Q: The target is a DNA-binding protein, or possibly one domain of it: MSHPVDAAATASGPDKQYAEALAAGQFRIQLCHDCNRHVFYPRNICPHCGGDALTWTAPAGTGTVYSTSVVRRKPEAGGDYNVALIDLDEGVRMMSRVEGIAPKDVRIGMRVRARVAAAKRDAASEAKNQAEDPSEPALVVFDPVEG

The starting design is a nanobody: QVQLVESGGGVVQPGRSLRLSCAASGFLFRYYSMGWYRQAPGKQRELVASIFNIGDATNYADSVKGRFTISRDNSKNTMYLQMNSLKPEDTAVYYCAKIEFGIEEDEYEYWGQGTQVTVSS

Structure prediction before any mutation:
């Protein structure tokens, strides 16, 4: 009797779909057609209504900094960097960072726009050209929107 | 299928240490911030520590700062909590969770079954 585990890919399906889109340079979030609200993080069941009519959409990519912190690092380790919670205009929240501005200058309420980027790497990984390792996941980061 | 399995709990005397582990499977572990929560009898579940999927960033409840250290090993899909200088008030069931910002903790999709930590003299 063959093993019933041929559904392993489907068990992690939404995560895999999200990661595959990012690897292709595409930022996608889900939309629930049962309640018409957007969903992030990727899921099988809508957290808003319990429905399962979830599809992938490309968000506008614009959002607002909800919270922000500076993570302190020595200059030789790459220096300080930003960590932020971003509220997308579609009504979902995600952890990311704001780039293109000094970390200390990121402010709550700042408008930002999403960009798909390769994962940031530490200095040792960059010395070995590991920043371009295909096994490293792409991620969404944000840039300030100038008015 | 997503699974989160906690281990490492036990009964210890005050001042001792324990190390908890959370083995994760069925999802892309490195894409998620992860957290340790605890719940003492008759109390609400509370966040103890979180570790972000971005950089080395961590966050701790004031009651455990300096005593507990959260860490993760993305190559093993495992999160850890090193608990030093344990106090009786640390007695609780400890749960790991896949953090989903923007929703309440009771709406998170998956939780582990929990591991009991008991600190008694």
């Amino acid at each position: 009797m063959s093993h019933p585990v041929d559904a392993a890919a489907t068990a992690s399906g939404p995560d895999k779909q999200y990661a595959e889109a990012l690897a292709a340079g595409q930022f996608r979030i889900q939309l629930c057609h049962d309640c018409n609200r957007h969903v992030f993080y990727p899921r099988n069941i809508c957290p808003h209504c319990g429905g399962d009519a979830l599809t992938w959409t490309a968000p506008a990519g614009t959002g607002t900094v909800y919270s922000t912190s500076v993570v302190r690092r020595k200059p030789e380790a790459g220096g300080d960097y930003n960590v932020a919670l971003i509220d997308l205009d579609e009504g979902v929240r995600m952890m990311s960072r704001v780039e293109g501005i000094a970390p200390k200058d990121v402010r709550i309420g700042m408008r930002v726009r999403a960009r798909v980027a390769a994962a940031k790497r530490d200095a040792a990984s960059e010395a070995k050209n590991q920043a371009e390792d295909p096994s490293e996941p792409a991620l969404v980061v944000f840039d300030p929107v100038e008015g | 299928q997503v699974q989160l399995v906690e281990s490492g709990g036990g009964v210890v005397q005050p001042g001792r240490s324990l190390r908890l582990s959370c083995a994760a499977s069925g999802f892309l572990f490195r894409y998620y911030s992860m957290g340790w929560y605890r719940q003492a009898p008759g109390k609400q579940r509370e966040l103890v520590a979180s570790i972000f999927n971005i950089g080395d960033a961590t966050n701790y409840a004031d009651s455990v700062k300096g005593r507990f250290t959260i860490s993760r090993d993305n190559s093993k899909n495992t999160m850890y909590l090193q608990m030093n200088s344990l106090k009786p008030e640390d007695t609780a069931v400890y749960y790991c969770a896949k953090i989903e910002f923007g929703i309440e903790e009771d709406e998170y999709e998956y939780w582990g079954q929990g591991t009991q930590v008991t600190v008694s003299s």

How does it sit on the target?

A: All three binding loops take part. Numbering sequentially along each chain, with no antibody scheme, Leu28 and Tyr32 of CDR1 hydrogen-bond to the target's Asp15, on a helix. Phe52 and Ile54 of CDR2 rest against the target's strands around Met95. In CDR3, Glu100 forms a salt bridge with target Arg43, and Phe101 lies among target Tyr41, Leu85, Arg93 and Met95. All structures and binding outcomes here are computed predictions, not measurements.

Q: Is D56Q together with E109D an upgrade?

A: No, it is a large predicted downgrade, and the start remains the working design. Asp56 in CDR2 only grazes target Tyr81, while Glu109 in CDR3 brushes target Pro42, Arg43 and Asn44. With the first charge removed and the second side chain shortened, the nanobody cannot be placed reliably. Such light contacts do not explain so large a loss.

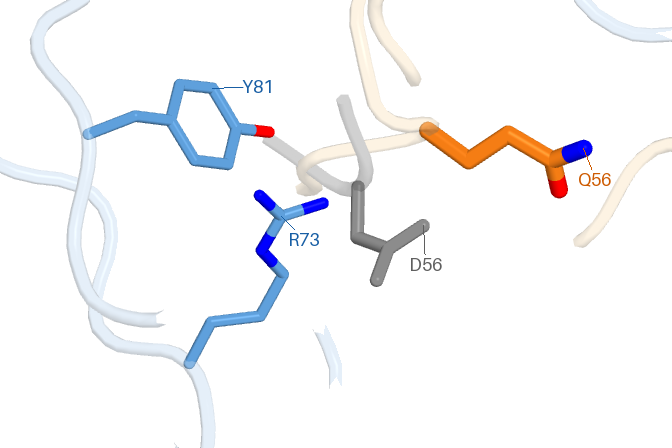
D56Q, with the old side chain in gray, the new one in orange, and target Arg73 and Tyr81 in blue. Throughout, dashed lines are the polar contacts of just the one model drawn; the text follows the consensus of the predictions, so the two can differ.

Q: Does a variant with Y32H and E109D hold more affinity or less?

A: Far less, by prediction, and no dependable pose emerges. The binder's Tyr32 hydrogen-bonds to target Asp15 and leans on target Tyr41, and the shorter histidine may be unable to do both. However, E109D is also in the previous variant, so the blame cannot be assigned to histidine.

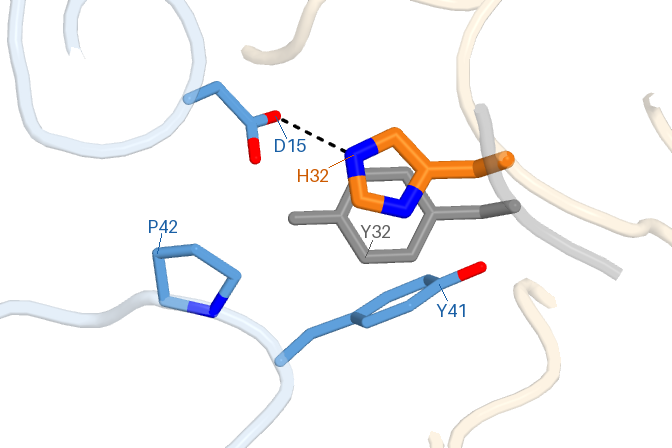
Y32H with target Asp15, Tyr41 and Pro42.

Q: How would G102D change the interaction?

A: It is predicted to strengthen it, and this variant becomes the working design. Gly102 in CDR3 hardly meets target Arg93, whereas Asp102 makes a backbone hydrogen bond to it. The pose shifts, and salt bridges appear from binder Glu104 to target Arg37 and from binder Asp106 to target Arg93. Replacing a flexible glycine may settle this acidic loop against the target's arginines.

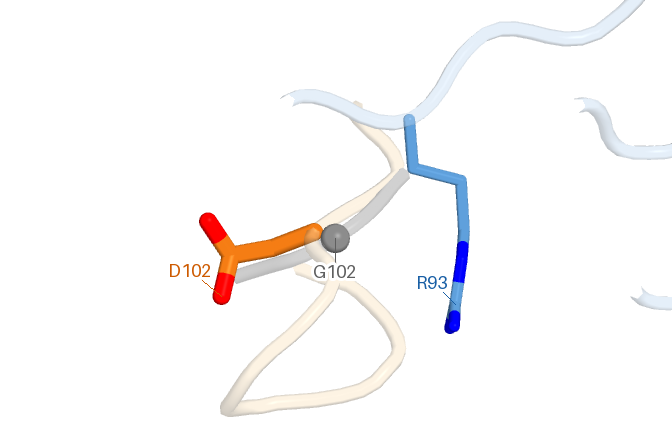
G102D with target Arg93.

Q: How would you describe the impact of I103R on binding?

A: Negative, the prediction says. Ile103 in CDR3 lies against the target's strand residues Asp87, Gly91, Val92 and Arg93. Arginine keeps most of that contact but loses Val92 and brings its positive charge close to Arg93, so repulsion is a plausible cause.

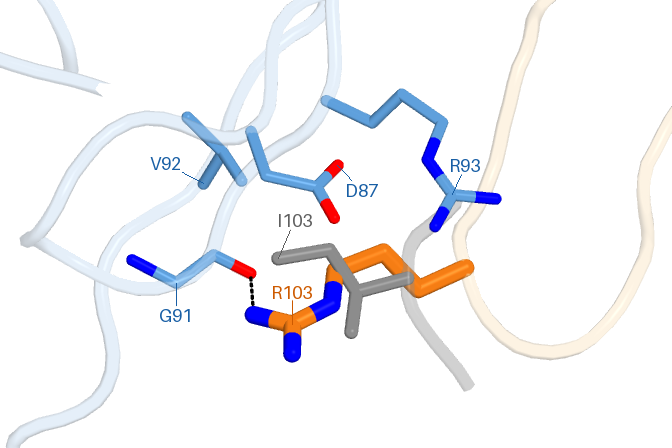
I103R with target Asp87, Gly91, Val92 and Arg93.

Q: Is I103P an upgrade?

A: Yes, a predicted upgrade, and it joins G102D in the working design. Proline touches only target Val92 and Arg93, giving up Asp87 and Gly91, so the contacts alone do not explain the gain. Its ring restricts the backbone and adds no charge, which might suit this loop.

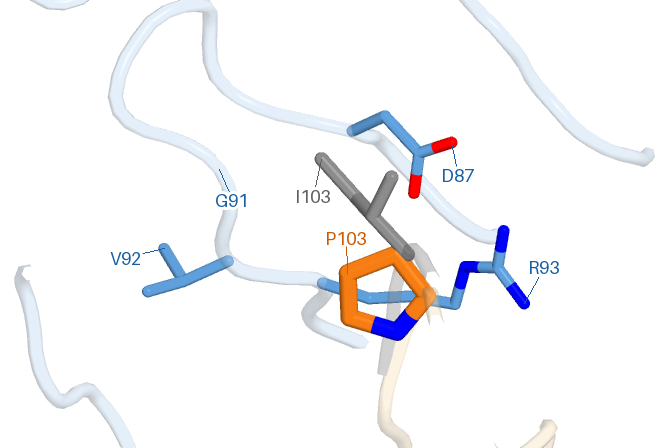
I103P with target Asp87, Gly91, Val92 and Arg93.

Q: With F52W and P103H, is there more affinity or less than in the working design?

A: The computed affinity is far lower, with no trustworthy placement. The binder's Phe52 sits on the hydrophobic target pair Val83 and Met95, and its Pro103 on target Val92 and Arg93. Tryptophan may be too bulky, or histidine may unsettle CDR3, but this variant cannot separate the two.

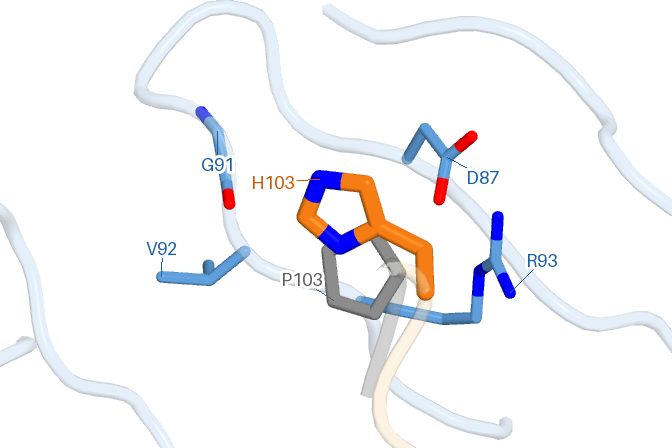
P103H with target Asp87, Gly91, Val92 and Arg93.

Q: What would F101E do to the interaction?

A: It is expected to weaken it greatly. The binder's Phe101 nestles among target Tyr41, Leu85, Arg93 and Met95, with a backbone hydrogen bond to Tyr41. With glutamate, no convincing pose is found. This largely nonpolar patch probably cannot repay the cost of stripping water from a carboxylate, even with an arginine nearby.

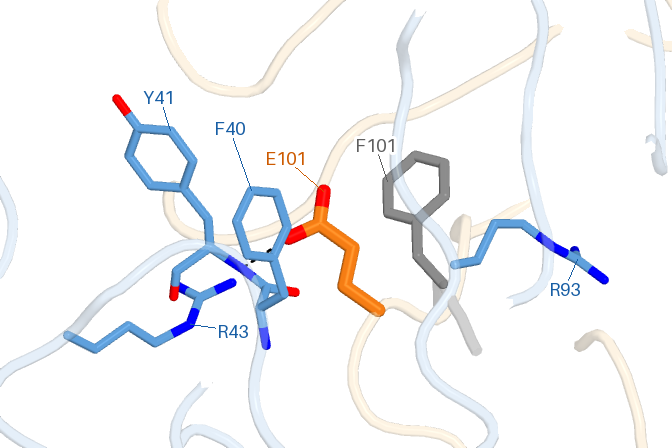
F101E, with the old binder laid onto the new pose, beside target Phe40, Tyr41, Arg43 and Arg93.

Q: What is the impact of F101W with E109V?

A: Negligible, as modelled, so the working design stays. Tryptophan covers the same target residues as phenylalanine, though without the backbone hydrogen bond to Tyr41. Binder position 109 has no lasting target contact as either glutamate or valine. The patch seems to accept a larger aromatic ring, unless the two changes offset each other.

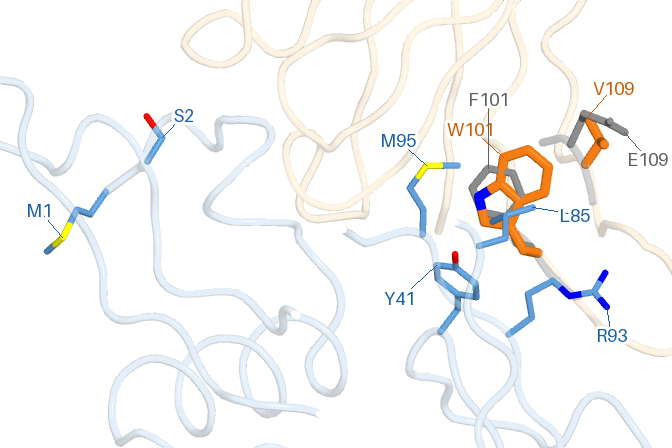
F101W and E109V, with target residues including Tyr41, Leu85, Arg93 and Met95.

Q: Is A57M with E107K an upgrade?

A: No, a predicted downgrade. Ala57 in CDR2 touches target Val71 and makes a backbone hydrogen bond to target Tyr81. Methionine spreads over target Ser69, Val71 and Val83 but loses that bond. The pose shifts, and binder Asp106 loses its salt bridge to target Arg93. Binder position 107 has no steady contact before or after, yet reversing a charge beside Asp106 could matter, so either change may be responsible.

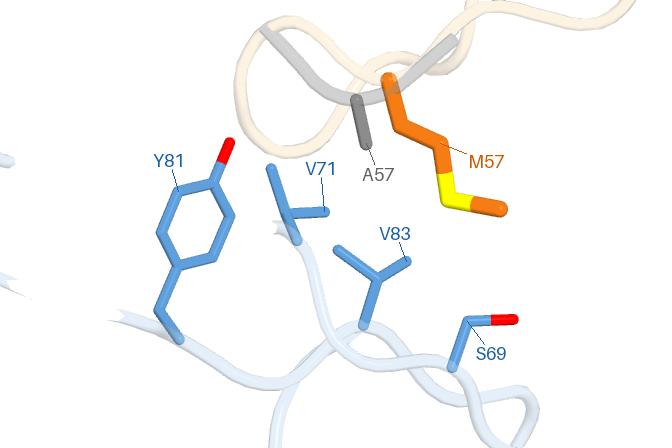
A57M with target Ser69, Val71, Tyr81 and Val83.

Q: Does the variant with P103I and E109L hold more affinity or less?

A: More, by prediction, and it becomes the working design. The restored Ile103 regains target Asp87 and Gly91 alongside Val92 and Arg93, while Leu109, like the glutamate it replaces, makes no persistent target contact. Isoleucine is tempting to credit, but it ranks below proline when position 109 is glutamate. This variant differs from the one with G102D alone only by E109L, which suggests that leucine helps in a way the contacts do not reveal.

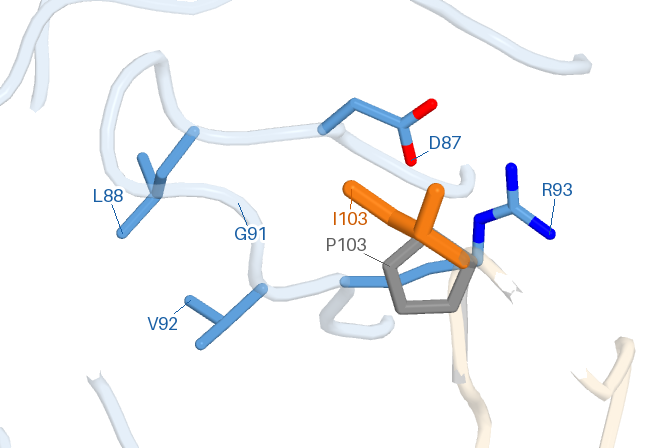
P103I with target Asp87, Leu88, Gly91, Val92 and Arg93.

Q: How would S33I change the interaction?

A: It would weaken it sharply, according to the prediction. Ser33 in CDR1 just skims target Met95. Isoleucine presses against that methionine, but the binder's Ile54 loses its own contact with it. The larger, branched side chain may be crowding a spot that is already filled.

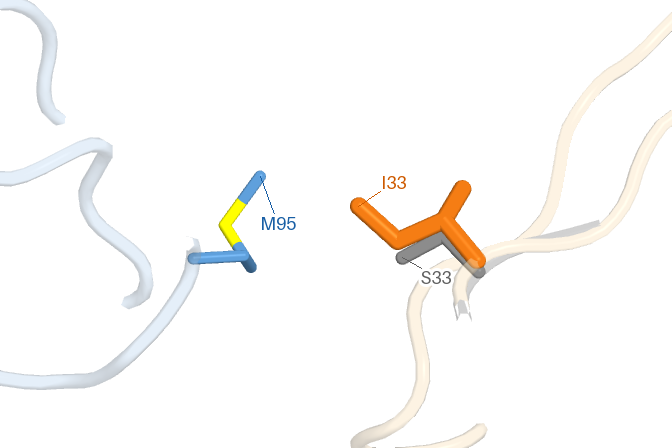
S33I with target Met95.

Q: How would you describe the impact of L28V?

A: Strongly negative, as computed. Leu28 in CDR1 touches target Ala11 and Asp15 and makes a backbone hydrogen bond to Asp15. Valine still touches Asp15 but loses both Ala11 and the bond. Being shorter and branched nearer the backbone, it probably cannot seat the loop in the same way.

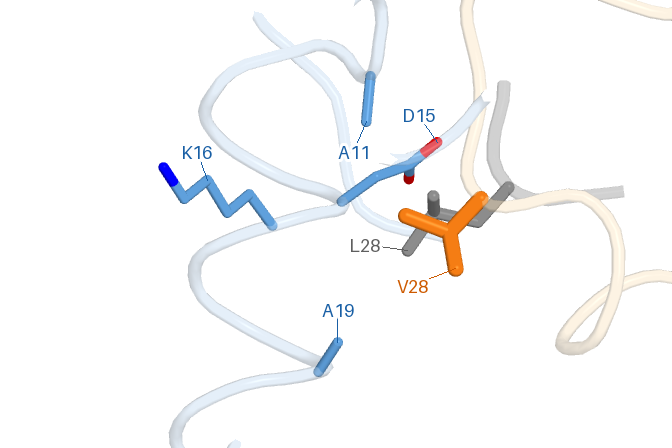
L28V with target Ala11, Asp15, Lys16 and Ala19.

Q: Is E100T an upgrade?

A: No, a severe predicted downgrade, leaving no reliable pose. The binder's Glu100 lies against target Tyr41 and pairs with target Arg43. Threonine has neither the charge nor the length for that salt bridge, which likely accounts for the loss.

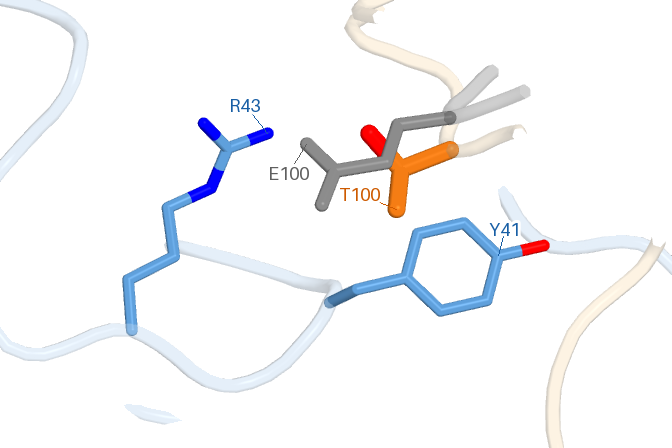
E100T with target Tyr41 and Arg43.

Q: Does D102Y leave more affinity or less?

A: Less is predicted. Tyrosine keeps the backbone hydrogen bond that Asp102 makes to target Arg93 and even adds a hydrogen bond to target Arg43, so the contacts do not account for the drop. A small, negative side chain may simply suit these arginines better than a bulky, neutral one.

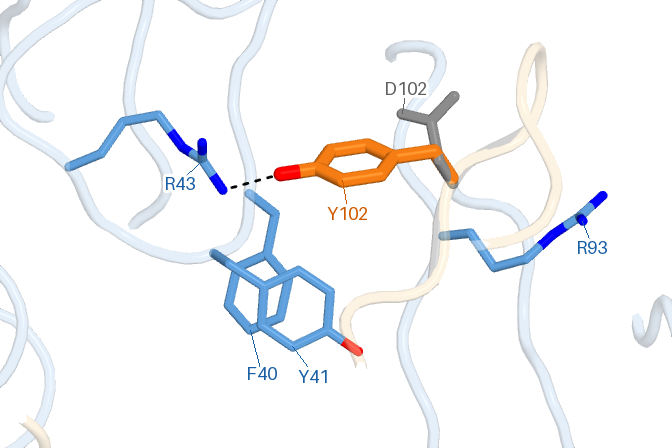
D102Y with target Phe40, Tyr41, Arg43 and Arg93.

Q: How would Y32M with I103E alter the interaction?

A: It is modelled as much weaker. Met32 still touches target Tyr41 but lacks tyrosine's hydroxyl and its hydrogen bond to target Asp15. Glu103 gives up isoleucine's contact with target Val92 and puts a negative charge near target Asp87. Elsewhere, binder Leu28 loses target Ala11 and its bond to Asp15, and binder Phe101 comes away from Tyr41. Both changes look unfavorable, but their shares are unknown.

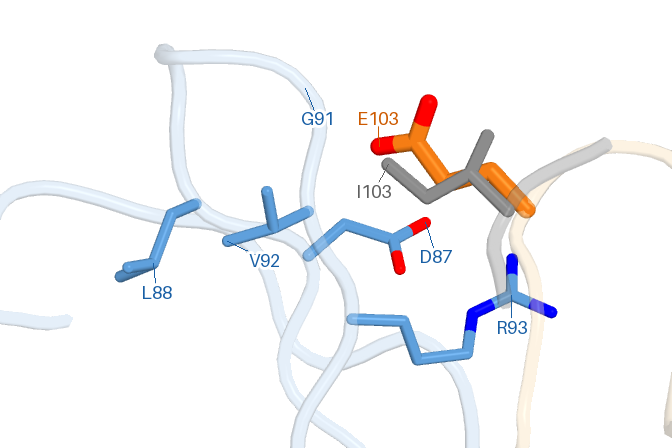
I103E with target Asp87, Leu88, Gly91, Val92 and Arg93.

Q: What is the impact of E100D on binding?

A: Heavily negative in the prediction, with no credible placement. Aspartate keeps the charge of Glu100 but is one methylene shorter. Taken with the threonine result, this suggests that the side chain needs glutamate's reach to lie along target Tyr41 and meet target Arg43.

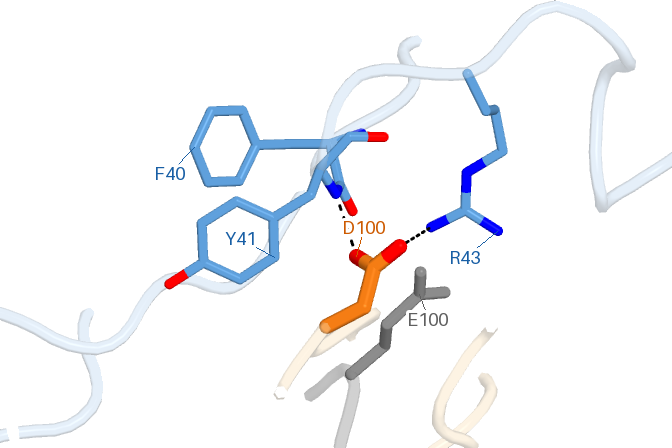
E100D with target Phe40, Tyr41 and Arg43.

Q: Which design comes out best overall?

A: The one carrying G102D and E109L, with isoleucine back at 103. Its predicted binding is far better than the start's, and its interface is modelled with moderate confidence. Its sequence is: QVQLVESGGGVVQPGRSLRLSCAASGFLFRYYSMGWYRQAPGKQRELVASIFNIGDATNYADSVKGRFTISRDNSKNTMYLQMNSLKPEDTAVYYCAKIEFDIEEDEYLYWGQGTQVTVSS

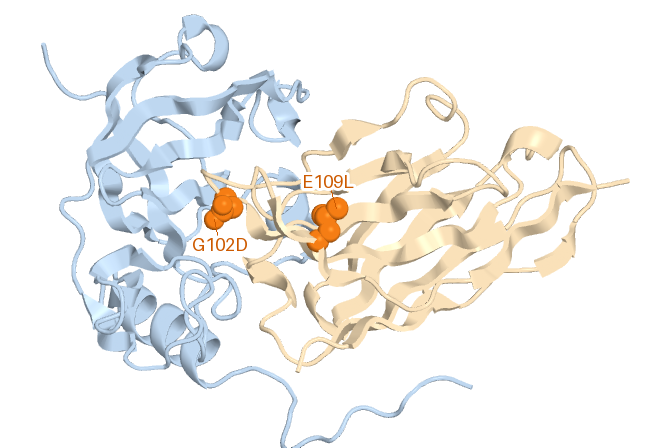
The whole final complex, with the target in pale blue, the binder in pale orange, and the side chains changed by G102D and E109L as orange spheres.

Q: What does this target want from a binder?

A: The predictions favor an acidic CDR3 facing the target's arginines. That means a full-length glutamate at 100 for Arg43, aspartate at 102 beside Arg93, and Glu104 and Asp106 placed to pair with Arg37 and Arg93. They favor an aromatic ring at binder position 101 and an uncharged residue such as isoleucine or proline at 103, where target Asp87 and Arg93 can each repel a like charge. Leucine at binder position 109 appears helpful despite having no steady contact.

In the other loops, they favor keeping Leu28 and probably Tyr32 against target Asp15, with a small residue at 33 leaving room for Phe52 and Ile54 around target Met95. They argue against shortening the binder's side chains at 28 or 100, adding bulk at 33 or 102, and placing an acid at 101 or a charge at 103.